Scientist: A glutamate on one of the target's helices is modelled with three residues of my nanobody gathered around it. The target is bacterial DhaL, the ADP-binding subunit of dihydroxyacetone kinase.

Its sequence is MITKSHLIEWLRACDAIYTENKTYLTQLDTAIGDADHGNNMHRGFRKVGEQLDSLADKDIGALLKAVAMTLISTVGGASGPLYGTFFLQAAGKASGLNELNAAQMADVLEAGIGGIKMRGKASAGDKTMLDAFIPALEAFRTTPDDLQTALNNAADAAEKGAEDTIPLIARKGRASYLGERSRGHKDPGATSAAMMLRELAKAAEGDA

My starting nanobody is EVQLVESGGGLVQAGGSLRLSCVASGIIFRNLEMAWYRQPPGNERDWVATIGPRGTYYADSVKGRFTVSRDNAKNTLYLQMNSLEPEDTATYYCWDGLTLIWGQGTLVTVSS

Here is the predicted structure of the unmutated complex.
């Protein structure tokens, strides 16, 4: 089971990891974008982290919705609406719950990913965060009776998916103006998505 | 302080081979992606090859001719360039995921 306490620890870990990796993510974004992805993720998840104590009594749906609203209002660029939509759609699958089994976690991920697809009008192979999220959901589902293994498989697949963006030409966003020059490094959004899923797998190992 | 120092460039005849090296200093070497880029005379910098934790990746123009590798114990990135063509003439730069600057590079000139 993934508990509300695991998810709160996860969101604190996201604040920490995006703070630590602010420069790296911004450097990746410098190559194909407007050099702000790391700063944006840091700003948004710092603000999420500041609110977590006030959300401790909420169910998982309310927690994820509050995260969504915070990200939409504080994260600049395309990442704010996309990550915000992810959390908002995920929240709809967790309403009234204080823990998630493996099947419920898969539904939460699928809803969040579906929201990104609709809002961004993107597909796998476009050099976006979906290149991490889509393989992660597929890998998560390969062990439906072992939640921790499913989370680790998802994190591994997200990391591989982000790395697989290296040779891709960007098909979406500002990077699409670069053509062949968008090749050579990981997509910053796919990289931040992989970090998020790795921290989820780590947080779920805790003894909550 | 982090420094990337490229070497191994020079003048070579078309069809020849060269091996470039990039020594990283001032960092704790980790399992991150590292890459080669090149800047042909009068043109913008182009991606050549990347080595990451899970594999190697190449631009279409060099696939099959160039091989990227690394020696983590020596903090050194390599580019083996075979079957060189005049179009490969460029200054070659290395990049790791942690540096914000480019070095001076190493010039490769391929003559016909």
């Amino acid at each position: 089971m993934i508990t509300k306490s695991h998810l709160i620890e996860w969101l604190r870990a996201c604040d920490a990891i995006y703070t630590e990796n602010k420069t790296y993510l911004t450097q990746l974004d410098t190559a194909i974008g407007d050099a702000d992805h790391g700063n944006n993720m840091h700003r948004g998840f710092r603000k999420v982290g500041e609110q977590l104590d006030s959300l401790a009594d909420k169910d998982i749906g309310a927690l994820l919705k509050a995260v969504a609203m915070t990200l939409i209002s504080t994260v600049g660029g395309a990442s704010g609406p996309l990550y915000g939509t992810f959390f908002l759609q995920a929240a709809g699958k967790a309403s009234g719950l204080n823990e998630l089994n493996a099947a419920q976690m898969a539904d939460v991920l699928e809803a969040g990913i579906g929201g990104i697809k609709m809002r961004g009008k993107a597909s796998a192979g476009d050099k976006t965060m979906l290149d991490a999220f889509i393989p992660a959901l597929e890998a998560f589902r390969t062990t439906p009776d072992d939640l921790q293994t499913a989370l680790n498989n998802a994190a591994d697949a997200a990391e591989k998916g982000a790395e697989d963006t290296i040779p891709l030409i960007a098909r979406k966003g500002r990077a699409s103006y670069l053509g062949e020059r968008s090749r050579g490094h990981k997509d910053p959004g796919a990289t931040s998505a992989a970090m998020m899923l790795r921290e989820l797998a780590k947080a779920a190992e805790g003894d909550a | 302080e982090v420094q990337l120092v490229e070497s191994g460039g020079g003048l070579v005849q078309a069809g020849g081979s060269l091996r470039l090296s990039c020594v990283a200093s001032g960092i704790i070497f980790r399992n991150l992606e590292m890459a080669w880029y090149r800047q042909p005379p009068g043109n913008e910098r182009d991606w050549v090859a990347t080595i990451g934790p899970r594999g190697t990746y190449y631009a279409d123009s060099v696939k099959g001719r160039f091989t990227v590798s690394r020696d983590n114990a020596k903090n050194t990135l390599y580019l083996q360039m075979n079957s060189l063509e005049p179009e490969d003439t460029a200054t070659y730069y290395c990049w790791d995921g942690l540096t914000l600057i480019w070095g001076q590079g190493t010039l490769v000139t391929v003559s016909s």

Colleague: That is the target's E163, met by the binder's R54, G55 and Y57, numbering sequentially along each chain. The site also includes a helix carrying Y24 and Q27, and a loop carrying H185 and K186. All structures and binding outcomes here are computed, not measured.

Scientist: Does G to A at position 52 weaken the interaction?

Colleague: No, it is predicted to tighten greatly, so this becomes the working design. The CDR2 glycine hardly reaches the target's E163, whereas alanine rests against it, probably filling a small gap. The binder's Y37 also gains a hydrogen bond to the target's H185.

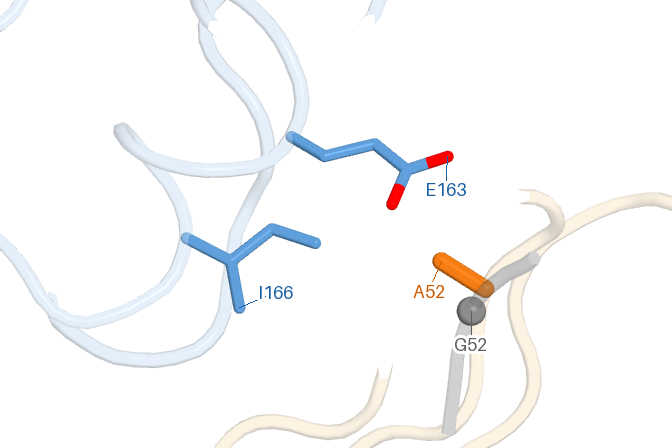
G to A at position 52 near E163 and I166, with the old side chain gray, the new one orange and target residues blue. Dashes in these pictures mark polar contacts in a single prediction; the text follows the consensus of the predictions, so the two can differ.

Scientist: So if I introduce L to I at position 32 and Y to L at position 57, does binding go down?

Colleague: Yes, predicted binding drops sharply, leaving no reliable pose. L32 in CDR1 normally touches the target's Y24. Y57 in CDR2 hydrogen-bonds to E163 and lies against I166 and P167. Leucine cannot make that bond, though either edit could be responsible.

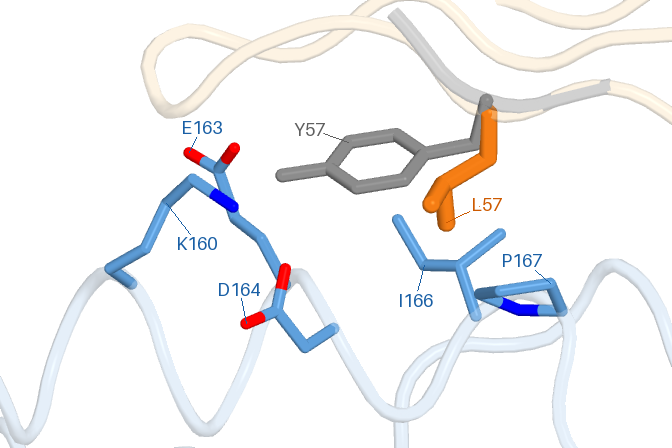
Y to L at position 57, overlaid on the earlier pose near E163, I166 and P167.

Scientist: Is the mutant with R to H at position 54 and G to P at position 97 worse at binding than the working design?

Colleague: Yes, it is predicted to be worse. In CDR2, histidine hydrogen-bonds to the target's E163 but gives up arginine's salt bridges to D156 and E159. In CDR3, proline only grazes Q27, as glycine does. The binder's L32 and E33 also lose hold of Y24, and the blame can't be divided.

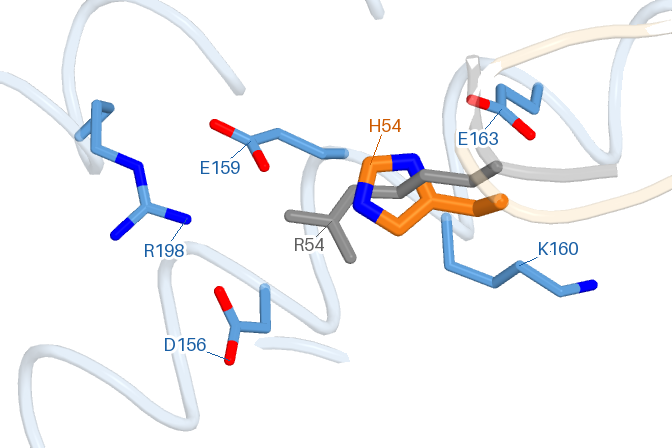
R to H at position 54 near D156, E159 and E163.

Scientist: Would ordering Y to R at position 57 with L to K at position 100 give me a better binder?

Colleague: No, a much worse one is expected, with no convincing placement. The pair swaps the ring against the target's I166 and P167, and a CDR3 leucine against Q27 and T30, for flexible, charged chains that may fit those surfaces poorly.

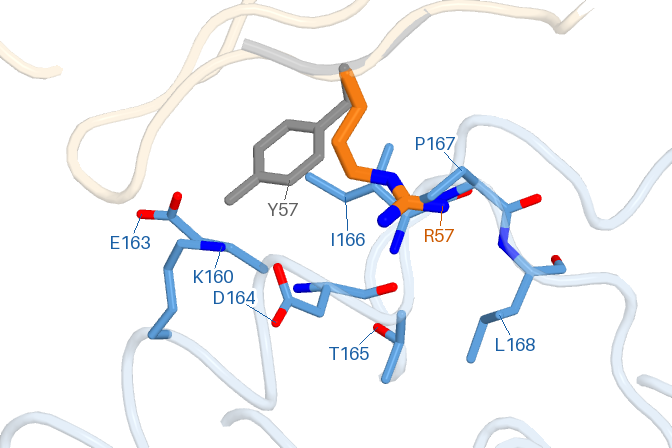
Y to R at position 57, overlaid on the earlier pose near E163, I166 and P167.

Scientist: What's your verdict on R to S at position 54: help, hindrance or neither?

Colleague: A major hindrance in the prediction, and the pose becomes uncertain. Arginine lies along the target's D156, E159, K160 and E163. Serine is presumably too short to cover that stretch of helix, and it lacks the charge too.

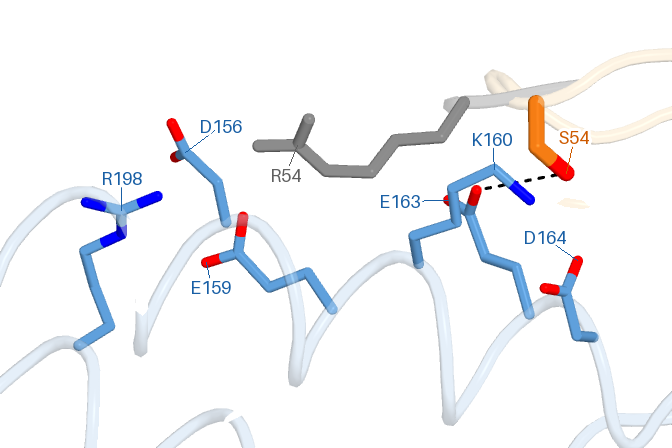
R to S at position 54 near D156, E159, K160 and E163.

Scientist: What are T to I at position 50 and G to N at position 97 likely to do to binding?

Colleague: Likely diminish it greatly, with no trustworthy pose. T50 in CDR2 sits against the target's I166, where a larger side chain might crowd the interface. Asparagine could instead disturb CDR3 near Q27. This mutant can't distinguish the two.

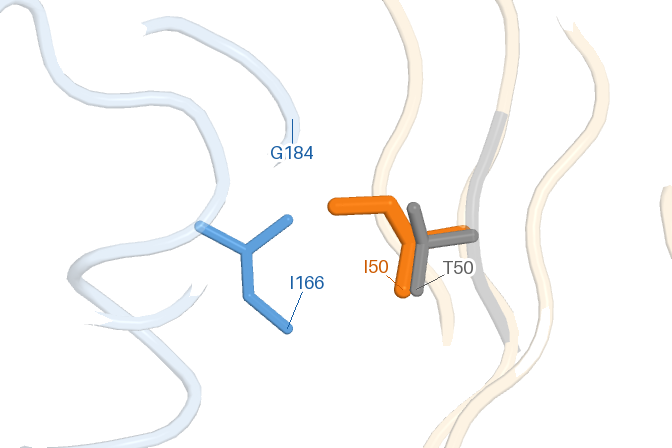
T to I at position 50, overlaid on the earlier pose near I166 and G184.

Scientist: Do G to V at position 97 and L to Q at position 100 weaken the interaction?

Colleague: No, the modelled interaction tightens, and both enter the working design. Valine adds nonpolar contact with the target's Y24 and L28, where glycine offers none. Glutamine keeps leucine's contacts with Q27 and T30 and adds a hydrogen bond to Q27's backbone. The binder's T50 also gains one to G184's backbone. Either edit, or both, may drive the gain.

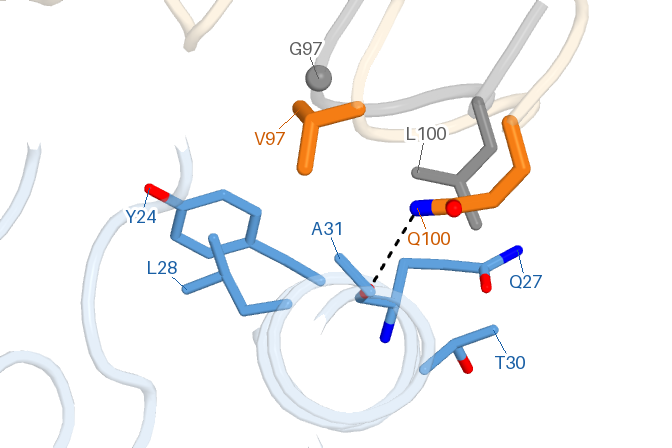
G to V at position 97 and L to Q at position 100 near Y24, Q27, L28 and T30.

Scientist: If I introduce V to L at position 97 and L to K at position 98, does binding go down?

Colleague: Yes, computed binding drops. Both CDR3 positions lose contact with the target's Y24, although 97 still touches L28 and 98 keeps its backbone hydrogen bond to Q27. The binder's Y37 and T50 lose their hydrogen bonds too. Uncovering the tyrosine ring plausibly contributes.

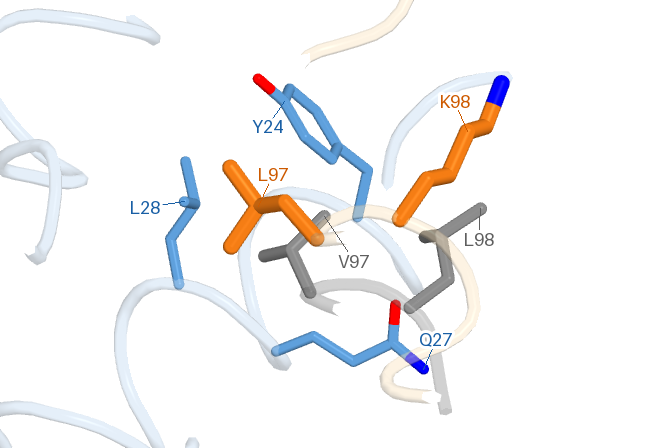
V to L at position 97 and L to K at position 98 near Y24, Q27 and L28.

Scientist: Is the mutant with R to Y at position 54 and Y to N at position 57 a worse binder?

Colleague: Yes, far worse by prediction, with no dependable pose. Two residues gripping the target's E163 change together. A rigid ring may fit badly at 54, while asparagine probably lacks tyrosine's reach to I166 and P167.

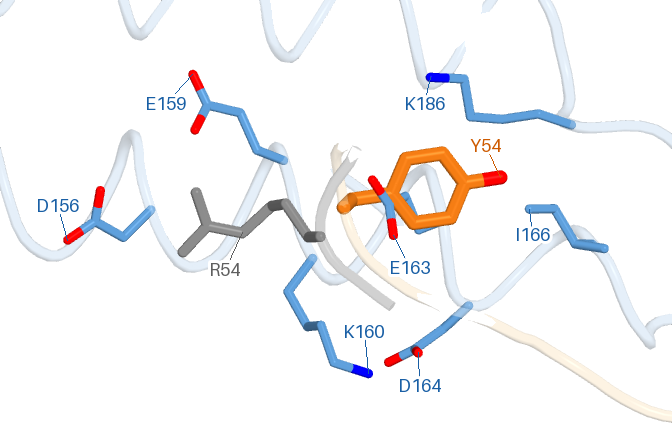
R to Y at position 54, overlaid on the earlier pose near E159, K160 and E163.

Scientist: Would ordering G to D at position 55 with L to R at position 98 give me a better binder?

Colleague: No, the predicted binder is much worse and isn't placed with confidence. G55 in CDR2 hydrogen-bonds through its backbone to the target's E163, so aspartate could bring two negative charges together. Arginine, meanwhile, replaces a nonpolar partner of Y24.

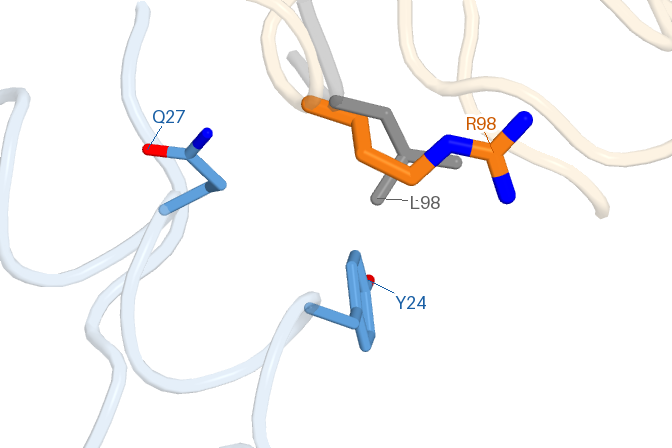
L to R at position 98, overlaid on the earlier pose near Y24 and Q27.

Scientist: Are E to L at position 33 and R to K at position 54 a help, a hindrance or neither?

Colleague: A large predicted hindrance, without a credible pose. E33 in CDR1 hydrogen-bonds to the target's Y24 and forms a salt bridge with K186, and leucine can do neither. Lysine preserves the charge at 54, so I suspect the lost acid, though it isn't isolated.

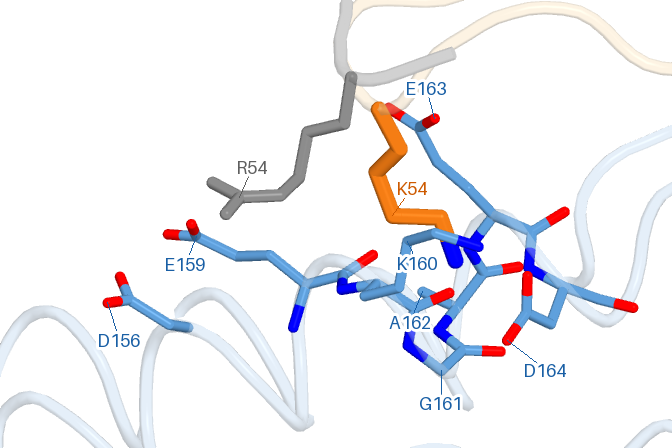
R to K at position 54, overlaid on the earlier pose near D156, E159 and E163.

Scientist: What's E to D at position 33 likely to do?

Colleague: Likely nothing much, so the working design keeps glutamate. Aspartate retains the hydrogen bond to the target's Y24 and the salt bridge with K186. It packs less against K186 but avoids the like charge of E163, which may even out.

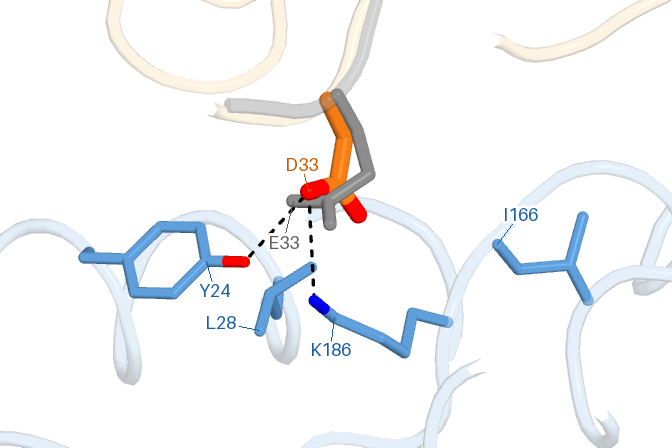
E to D at position 33 near Y24 and K186.

Scientist: Do R to L at position 54 and L to M at position 98 weaken the interaction?

Colleague: No, it tightens in the model, and both are carried forward. Leucine lies along the target's E159, K160 and E163 and keeps the backbone hydrogen bond to E163. It gives up the E159 salt bridge but removes a positive charge near the target's R198. Methionine keeps the Y24 and Q27 contacts and also reaches T23. The credit can't be split, but the salt bridge appears dispensable.

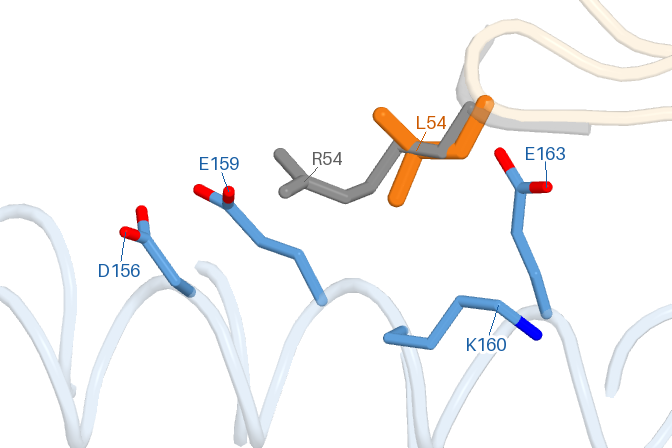
R to L at position 54 near E159, K160 and E163.

Scientist: If I introduce E to V at position 33 and L to F at position 54, does binding go down?

Colleague: Yes, it is predicted to fall steeply, with no settled pose. Valine cannot make the acid's polar bonds to the target's Y24 and K186, and phenylalanine may be too bulky beside E159 and K160.

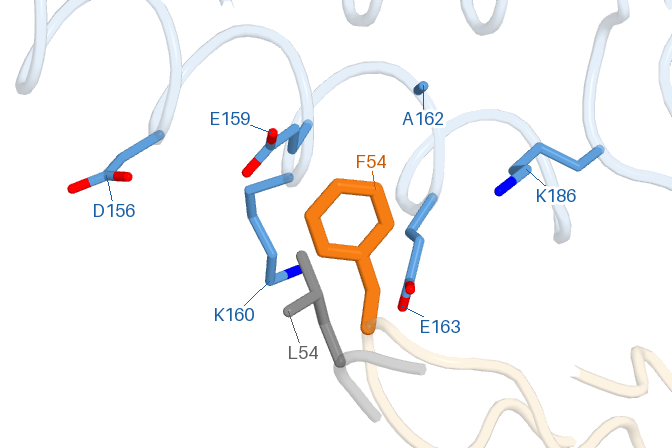
L to F at position 54, overlaid on the earlier pose near E159, K160 and E163.

Scientist: Is the mutant with L to N at position 54 and V to I at position 97 worse than the working design?

Colleague: Yes, predicted binding is far worse. Asparagine adds a hydrogen bond to the target's E163 but loses contact with E159 and K160. Isoleucine touches Y24 and L28 as valine does, so lost packing at 54 is the likelier cause, though unproven.

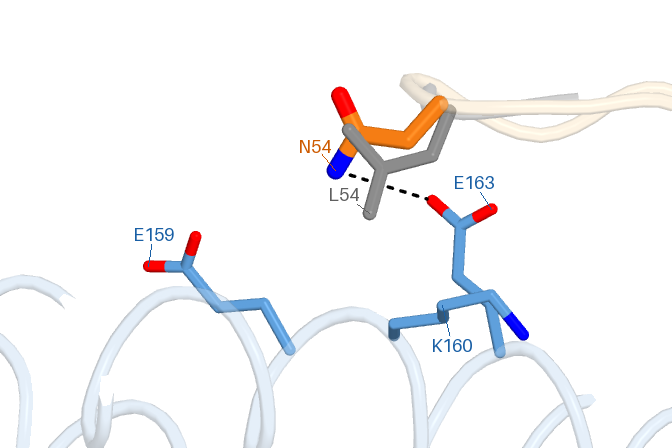
L to N at position 54 near E159, K160 and E163.

Scientist: Which design comes out best overall?

Colleague: The one carrying A52, L54, V97, M98 and Q100. It has a confidently modelled interface and is predicted to bind far better than the start.

Its sequence is EVQLVESGGGLVQAGGSLRLSCVASGIIFRNLEMAWYRQPPGNERDWVATIAPLGTYYADSVKGRFTVSRDNAKNTLYLQMNSLEPEDTATYYCWDVMTQIWGQGTLVTVSS

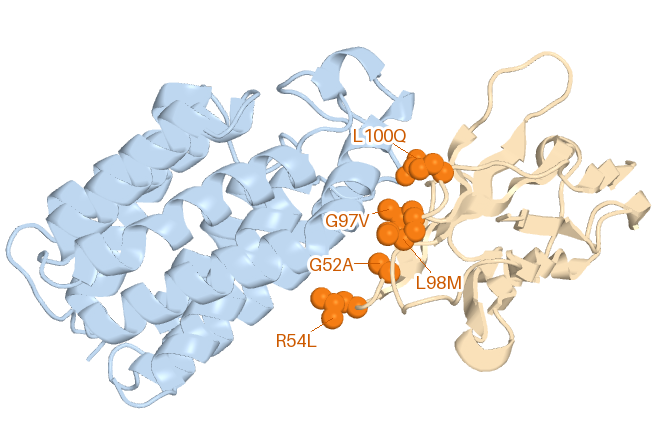
The final complex, with the target pale blue, the binder pale orange and side chains changed from the start as orange spheres.

Scientist: So what does this target want from a binder?

Colleague: Around the target's E163, the predictions favor alanine at binder position 52, G55 and Y57 for hydrogen bonding, and a side chain at 54 that lies along the helix, with leucine in the best design. They favor an acid at 33, long or short, linking the target's Y24 and K186. In CDR3, they favor nonpolar V97 and M98 against Y24, with Q100 bonding to Q27's backbone. The binder's Y37, W47, T50 and W95 hold the target's loop from R183 to H185 throughout the final pose.

They disfavor short polar or aromatic residues at 54, nonpolar ones at 33, positive charges at 98 and replacing Y57. Of those warnings, only serine at 54 rests on a single edit, so the others are less certain.